Editing a nanobody against the flagellar chaperone FliS

The target was the flagellar secretion chaperone FliS from Aeromonadales.

Target sequence: MYGRNLKAYRKTNLEAELSVADPHRVVQMMFEGLLERLSQAKGAILRKDYEYKADRISKATGIINGLQMSLDDKQDPELAQRMYALYDYMKELLTSASVKLDVAPIDEVIELLLPIKQAWDNIPESEKQKAQAVLDKKGS

Starting nanobody, numbered sequentially along the chain: QLQLVESGGGLVQAGGSMRLSCAASGSIEFTPMGWHRQAPGKQRELVAAIIGRRITYDDSVKGRFTISRDNTKNTVYLQMNSLKVEDTAVYYCARRRYGSNEYAYWGQGTQVTVSS

Folding the sequences together gives this model.
Amino acid sequence: MYGRNLKAYRKTNLEAELSVADPHRVVQMMFEGLLERLSQAKGAILRKDYEYKADRISKATGIINGLQMSLDDKQDPELAQRMYALYDYMKELLTSASVKLDVAPIDEVIELLLPIKQAWDNIPESEKQKAQAVLDKKGS
Amino acid sequence: QLQLVESGGGLVQAGGSMRLSCAASGSIEFTPMGWHRQAPGKQRELVAAIIGRRITYDDSVKGRFTISRDNTKNTVYLQMNSLKVEDTAVYYCARRRYGSNEYAYWGQGTQVTVSS
Repeated sequence: MYGRNLKAYRKTNLEAELSVADPHRVVQMMFEGLLERLSQAKGAILRKDYEYKADRISKATGIINGLQMSLDDKQDPELAQRMYALYDYMKELLTSASVKLDVAPIDEVIELLLPIKQAWDNIPESEKQKAQAVLDKKGS
Repeated sequence: QLQLVESGGGLVQAGGSMRLSCAASGSIEFTPMGWHRQAPGKQRELVAAIIGRRITYDDSVKGRFTISRDNTKNTVYLQMNSLKVEDTAVYYCARRRYGSNEYAYWGQGTQVTVSS
């Protein structure tokens, strides 16, 4: 149930046994959900299902907003600024895809997103433990 | 806070070429950047814009001007070829706001004068 390496982080939520997934897994699920909605939006454009396309792009944009709001600019402000700008660019691409009914800007979002997701997925367990300890201390 | 410094302007004969540079204090790879110009007595106008790998030009400069970016130097360039007297202006580098046509974080500008 709890991995030994994750036990300390979930201790602050012990009283609420229904605590959410660890912060790293939450971000993983956001990337997965985003990629799913992008794929669905492409399919919708290709089959001319424009109502569903609008819904999927709107939801994809919402996930990008969530990822962007979760950026921590205190540890590495330059990286955070680059990532913030990248997410803004992705949202402009999605708007272009929706307006022009063109899948190419969605393909570009996917191309930009996959390396980020891969890097997140490959974060070593020791770094996950460090990040969780910092979050627990902030109590925020 | 993004700071922008333009350079490379000067005097050139009509038909000549010139390259402007805009050095940024931070990463601009995914920042929407644009070159504007303001001729004497005229309104400031967009000349060229770049964001990511996407580029747009004003019709008056298409085929003559080329915008580019060097991400390792955080610098945007404007290569101006086949210059005309009507290209005489102060050229400004600026950042566009996402989702609008509004530009901000203007540099101080660099004068380009094209003589006949």

Nothing here rests on a binding measurement; every structure and outcome is a computed prediction.

Trial 1. R97K swapped one positive side chain for another in the binder's CDR3 loop, where the arginine only grazed target E92. The edit likely disfavored complex formation by a wide margin relative to the starting design, which stayed as the baseline. The lysine made no lasting contact with FliS, and binder S27 lost its backbone hydrogen bond to target Q81. Arginine may have helped hold the loop in shape, but its slight contact with the target did not explain so large a drop.

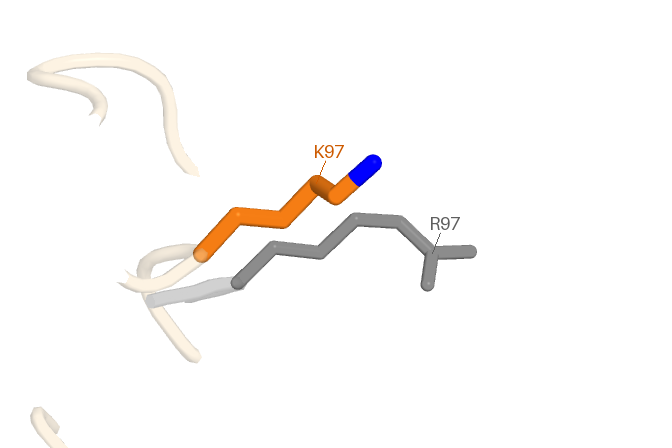
Close-up of R97K, with no target residue near enough to draw; in these views the old side chain is gray, the new one orange and any target residues blue. Here and below, any dashes link polar atoms that lie close in one sampled model; the text counts only contacts that most of the models share.

Trial 2. T31I replaced a small polar residue in CDR1, lying at the edge of target Q81 and A85, with a larger hydrophobic one. When it was introduced into the baseline, predicted binding declined sharply, and the edit was dropped. The variant could not be placed on FliS with confidence, so there were no new contacts to interpret. Both side chains branch close to the backbone, which left the lost hydroxyl or the added bulk as possible causes.

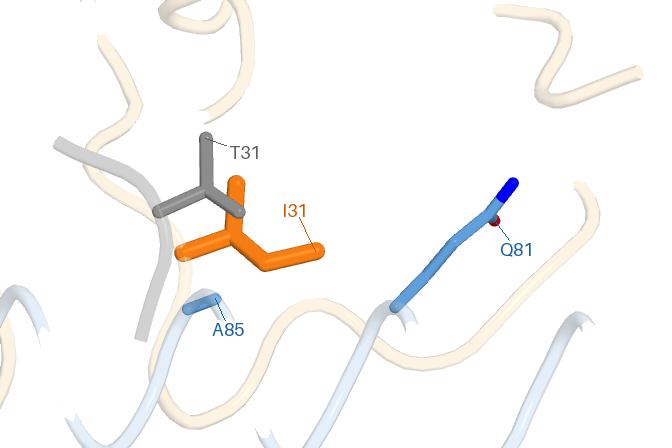
T31I beside target Q81 and A85.

Trial 3. F30L took away a CDR1 aromatic ring that rested against target A85, L86, Y89 and L112. The mutant was expected to bind far less avidly than the baseline and was not kept. No reliable bound arrangement emerged for it. Leucine is hydrophobic too, but it is smaller and has no flat face, so it probably could not cover this largely nonpolar patch as phenylalanine did.

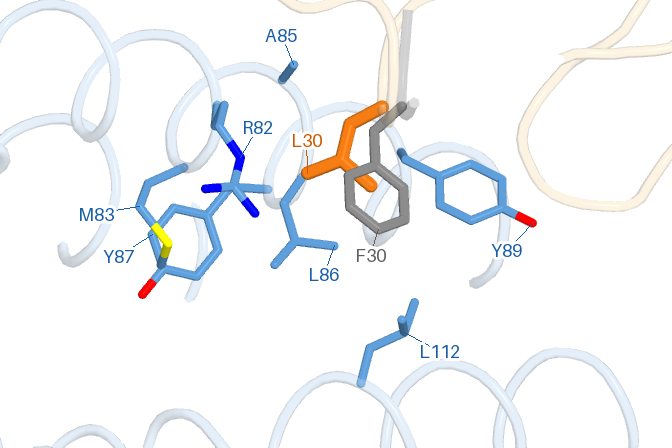
F30L laid onto the earlier design's pose, among target residues including A85, L86, Y89 and L112.

Trial 4. I51K put a positive charge in CDR2, where isoleucine leaned on target Y89. Under this edit, the interface was predicted to become much weaker, so the baseline stood. Where the variant would sit on FliS was uncertain. Lysine might in principle have paired with nearby target E92, but stripping water from a charged group is costly, and any such pairing may have been too poorly aligned to repay that cost.

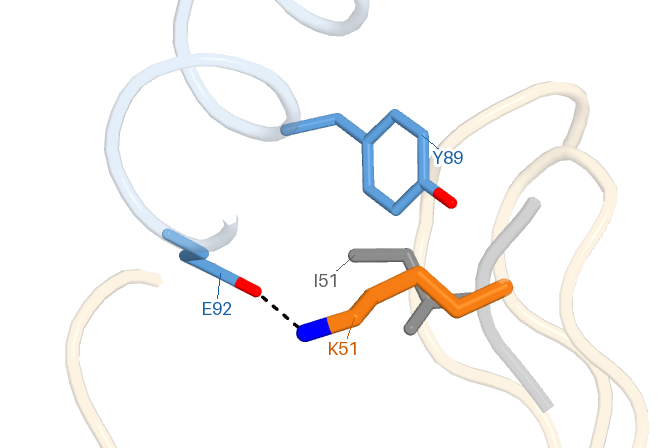
I51K with target Y89 and E92.

Trial 5. F30M offered a flexible, sulfur-containing chain in place of the ring that covered target A85, L86, Y89 and L112. The model suggested that this left affinity far lower than before, and phenylalanine stayed. The prediction did not settle on a trustworthy complex. Methionine can mold itself to many hydrophobic surfaces, so this result, alongside the leucine one, pointed to a need for the breadth and rigidity of a ring.

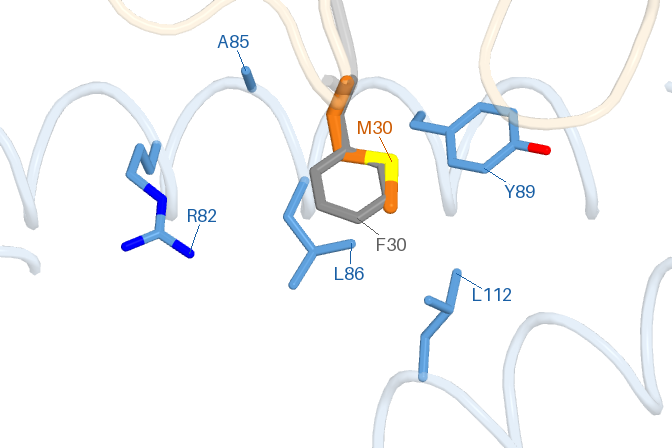
F30M laid onto the earlier design's pose, with target R82, A85, L86, Y89 and L112.

Trial 6. I51Q exchanged the isoleucine against target Y89 for a neutral, polar amide. The edit appeared beneficial to predicted binding, and this variant became the baseline. Glutamine kept the contact with Y89 and added a hydrogen bond to target E92. Elsewhere, binder F30 gained contact with target R82, while binder Y98 met target K91 and lost its hydrogen bond to the backbone of target A85. Glutamine probably suited the site because it could lie along an aromatic ring and donate a hydrogen bond to an acid without burying a charge of its own.

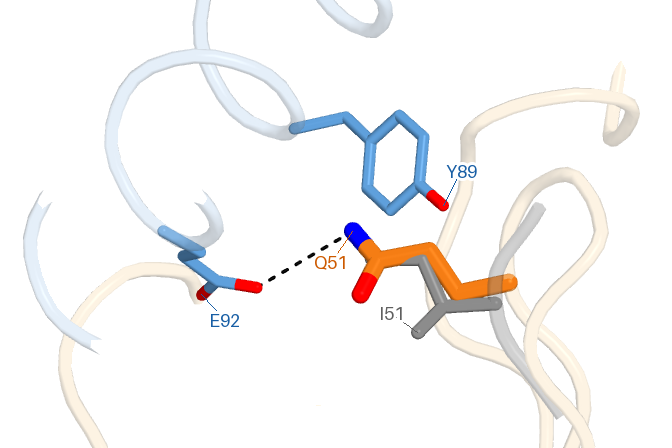
I51Q with target Y89 and E92.

Trial 7. R54Y placed an aromatic ring at a CDR2 position where arginine lay across target Y89 and L93. It likely disfavored complex formation strongly compared with the I51Q baseline, and it was discarded. The tyrosine merely brushed Y89. Binder Q51 switched its hydrogen bond from target E92 to D88, and binder Y98 gained contact with target Y84 and A85. Meanwhile, binder S27 lost its bond to target Q81, and binder R53 no longer packed against target E108. A stiff ring apparently could not follow the surface that arginine's flexible stem had covered.

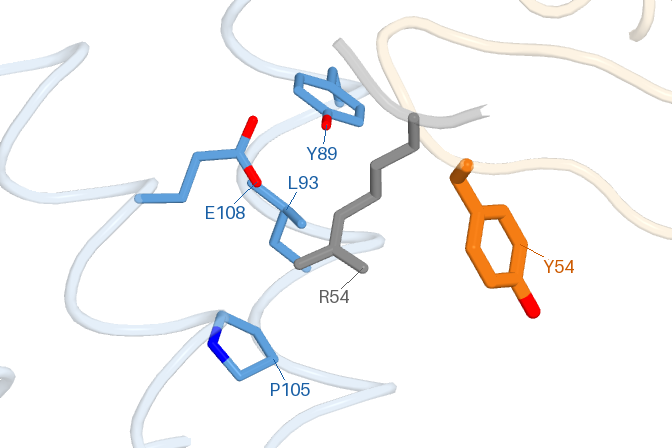
R54Y with target Y89, L93, P105 and E108.

Trial 8. Q51M substituted a nonpolar chain of similar length for the glutamine that touched target Y89 and hydrogen-bonded to E92. With this edit in the baseline, computed binding declined, so glutamine was retained. Methionine lay against both target residues but made no hydrogen bond, and binder F30 lost contact with target R82. The comparison suggested that filling the space was only part of glutamine's contribution, and that its polar tip mattered.

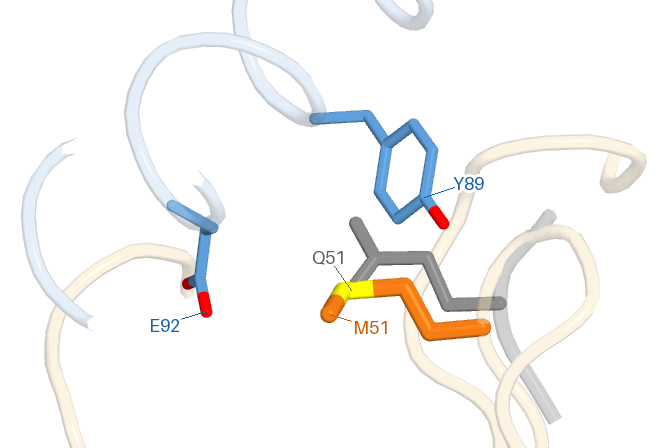
Q51M beside target Y89 and E92.

Trial 9. Q51T tried a shorter polar residue in place of the same glutamine, with its contacts to target Y89 and E92. This mutant was predicted to bind less avidly than the baseline and was set aside. Threonine still touched Y89, but the hydrogen bond to E92 disappeared, as did the contact between binder F30 and target R82. Its hydroxyl can donate a hydrogen bond, yet probably sat too close to the backbone to reach the acid.

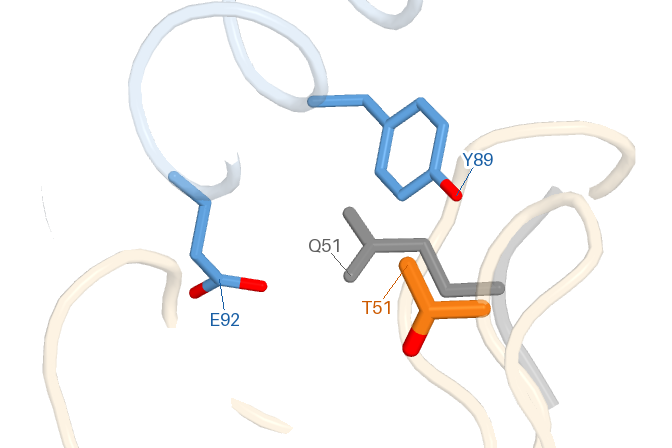
Q51T beside target Y89 and E92.

Trial 10. F30L was tried again, now with Q51 present and the phenylalanine touching target R82 as well as A85, L86, Y89 and L112. Under the edit, the modelled interface became far weaker, and the baseline kept its ring. Once more, the leucine variant had no dependable placement on FliS. The hydrogen bond gained in CDR2 seemingly could not make up for losing the aromatic contact in CDR1.

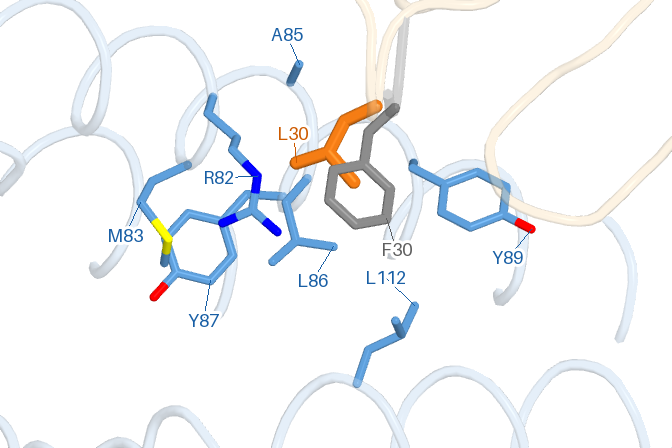
F30L laid onto the pose of the earlier I51Q design, with target residues including R82, A85, L86, Y89 and L112.

Trial 11. T31N changed the threonine that skimmed target Q81 and A85 to another small polar residue. The model put affinity lower than before, and threonine remained. Asparagine kept only a faint contact with A85. Such light contacts explained little, but with both isoleucine and asparagine faring worse, threonine's particular size and shape may have helped position the loop that carried F30.

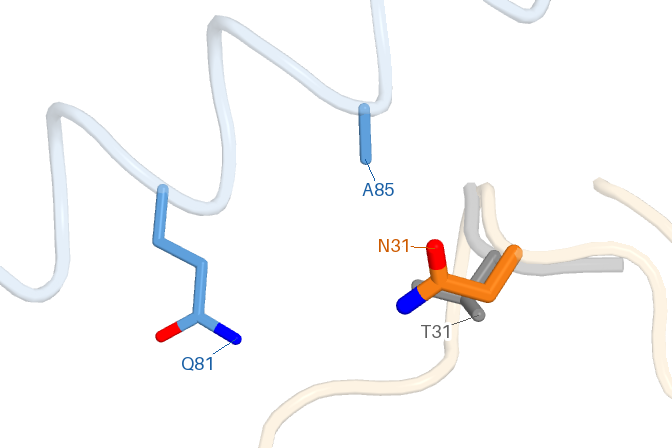
T31N near target Q81 and A85.

Trial 12. R54L replaced the arginine lying over target Y89 and L93 with a compact aliphatic side chain. In the prediction it appeared beneficial to binding, and the I51Q+R54L design became the baseline. Leucine nestled against target Y89, E92 and L93. Binder R53 gained a backbone hydrogen bond to target Y89, binder R96 added a salt bridge to target D88, and binder Q51 moved its hydrogen bond from target E92 to D88. In CDR1, S27 lost its bond to target Q81 and F30 drew away from target R82. Leucine probably fitted this nonpolar spot better than a long charged chain or a rigid tyrosine, although the rearranged polar contacts may also have contributed.

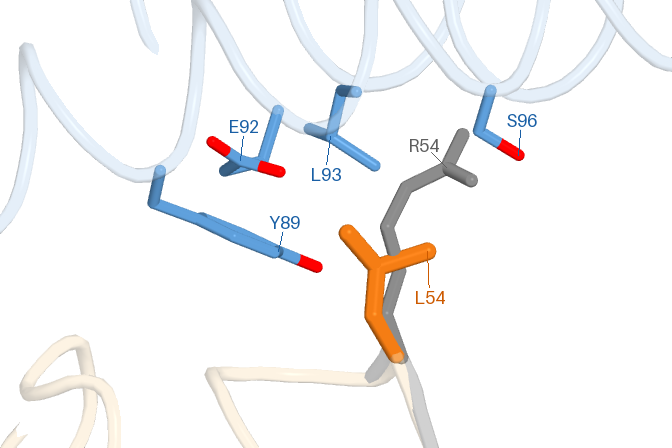
R54L with the old binder laid onto the new pose, showing target Y89, E92, L93 and S96.

Trial 13. Y98L removed a CDR3 ring that now sat against target Y84, A85 and D88. It likely disfavored complex formation and was not carried forward. Leucine held on to Y84 and D88 but no longer covered A85, while binder G99 gained a backbone hydrogen bond to D88. That bond apparently did not compensate for giving up tyrosine's broader contact with the helix.

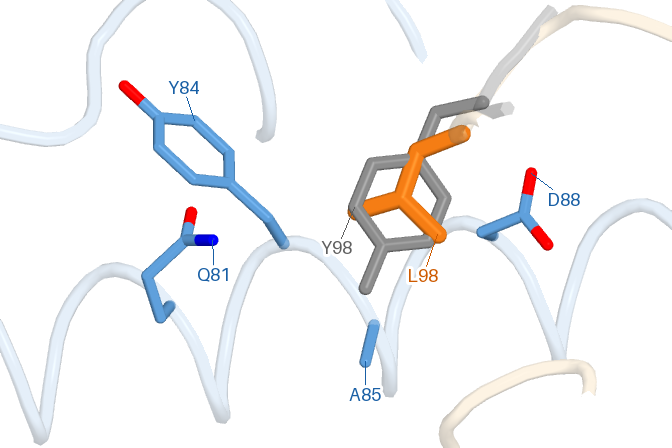
Y98L with target Q81, Y84, A85 and D88.

Trial 14. F30Y added a hydroxyl to the ring resting on target A85, L86, Y89 and L112. When it was introduced, predicted binding held about steady, and the baseline kept phenylalanine. Tyrosine touched the same target residues. Set beside leucine and methionine, it supported the idea that the aromatic ring was the important feature, with the hydroxyl tolerated but offering no clear gain.

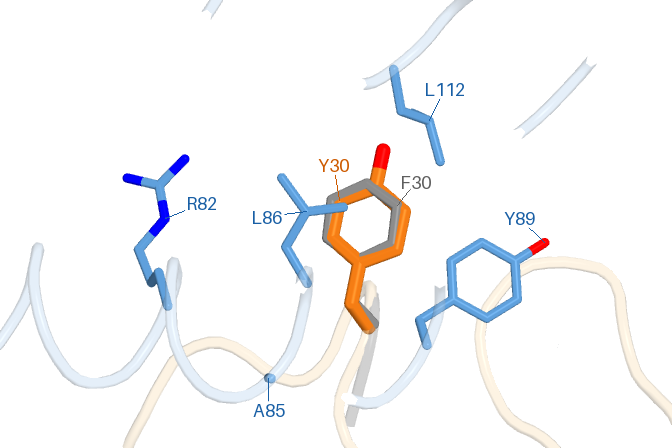
F30Y with target R82, A85, L86, Y89 and L112.

Trial 15. R96S put a short, neutral residue in place of the CDR3 arginine that formed salt bridges with target D88 and E92. The mutant was expected to bind much less avidly than the baseline, so arginine stayed. Serine had no persistent contact with FliS. Binder Q51 and Y98 also lost their interactions with D88, though Y98 picked up target Q81. Serine had neither the charge nor the reach to span the acids, and arginine's removal probably loosened the surrounding network too.

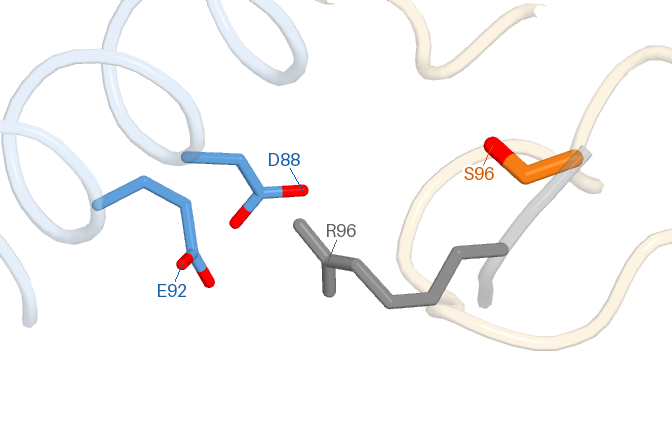
R96S with target D88 and E92.

The best design overall was I51Q+R54L, which had a confidently modelled interface and was predicted to bind far better than the starting nanobody.

Final sequence: QLQLVESGGGLVQAGGSMRLSCAASGSIEFTPMGWHRQAPGKQRELVAAIQGRLITYDDSVKGRFTISRDNTKNTVYLQMNSLKVEDTAVYYCARRRYGSNEYAYWGQGTQVTVSS

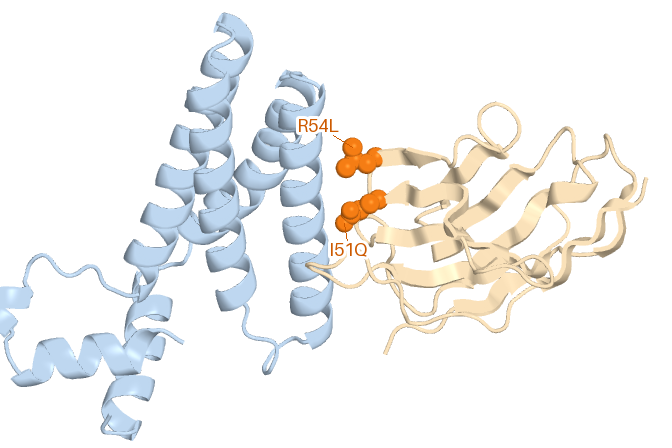
The whole final complex, with the target pale blue, the binder pale orange and the side chains changed by I51Q+R54L as orange spheres.

The predictions favored a binder that covered the nonpolar helical surface around target Y89 while engaging the neighboring acids, D88 and E92. For the packing, that meant an aromatic ring at binder position 30, either phenylalanine or tyrosine, a compact leucine at 54 against target Y89 and L93, and tyrosine at 98 over target Y84 and A85. For the acids, it meant arginine at binder position 96 and a long, neutral hydrogen-bond donor, glutamine, at 51. Binder R53 also formed a salt bridge with target E108, though no edit tested its importance.

The predictions argued against nonaromatic replacements at binder positions 30 and 98, tyrosine at 54, a short neutral residue at 96, and a positive, nonpolar or short side chain in place of Q51. They also favored leaving binder T31 and R97 alone: both hardly touched FliS, yet even conservative edits there lowered predicted binding.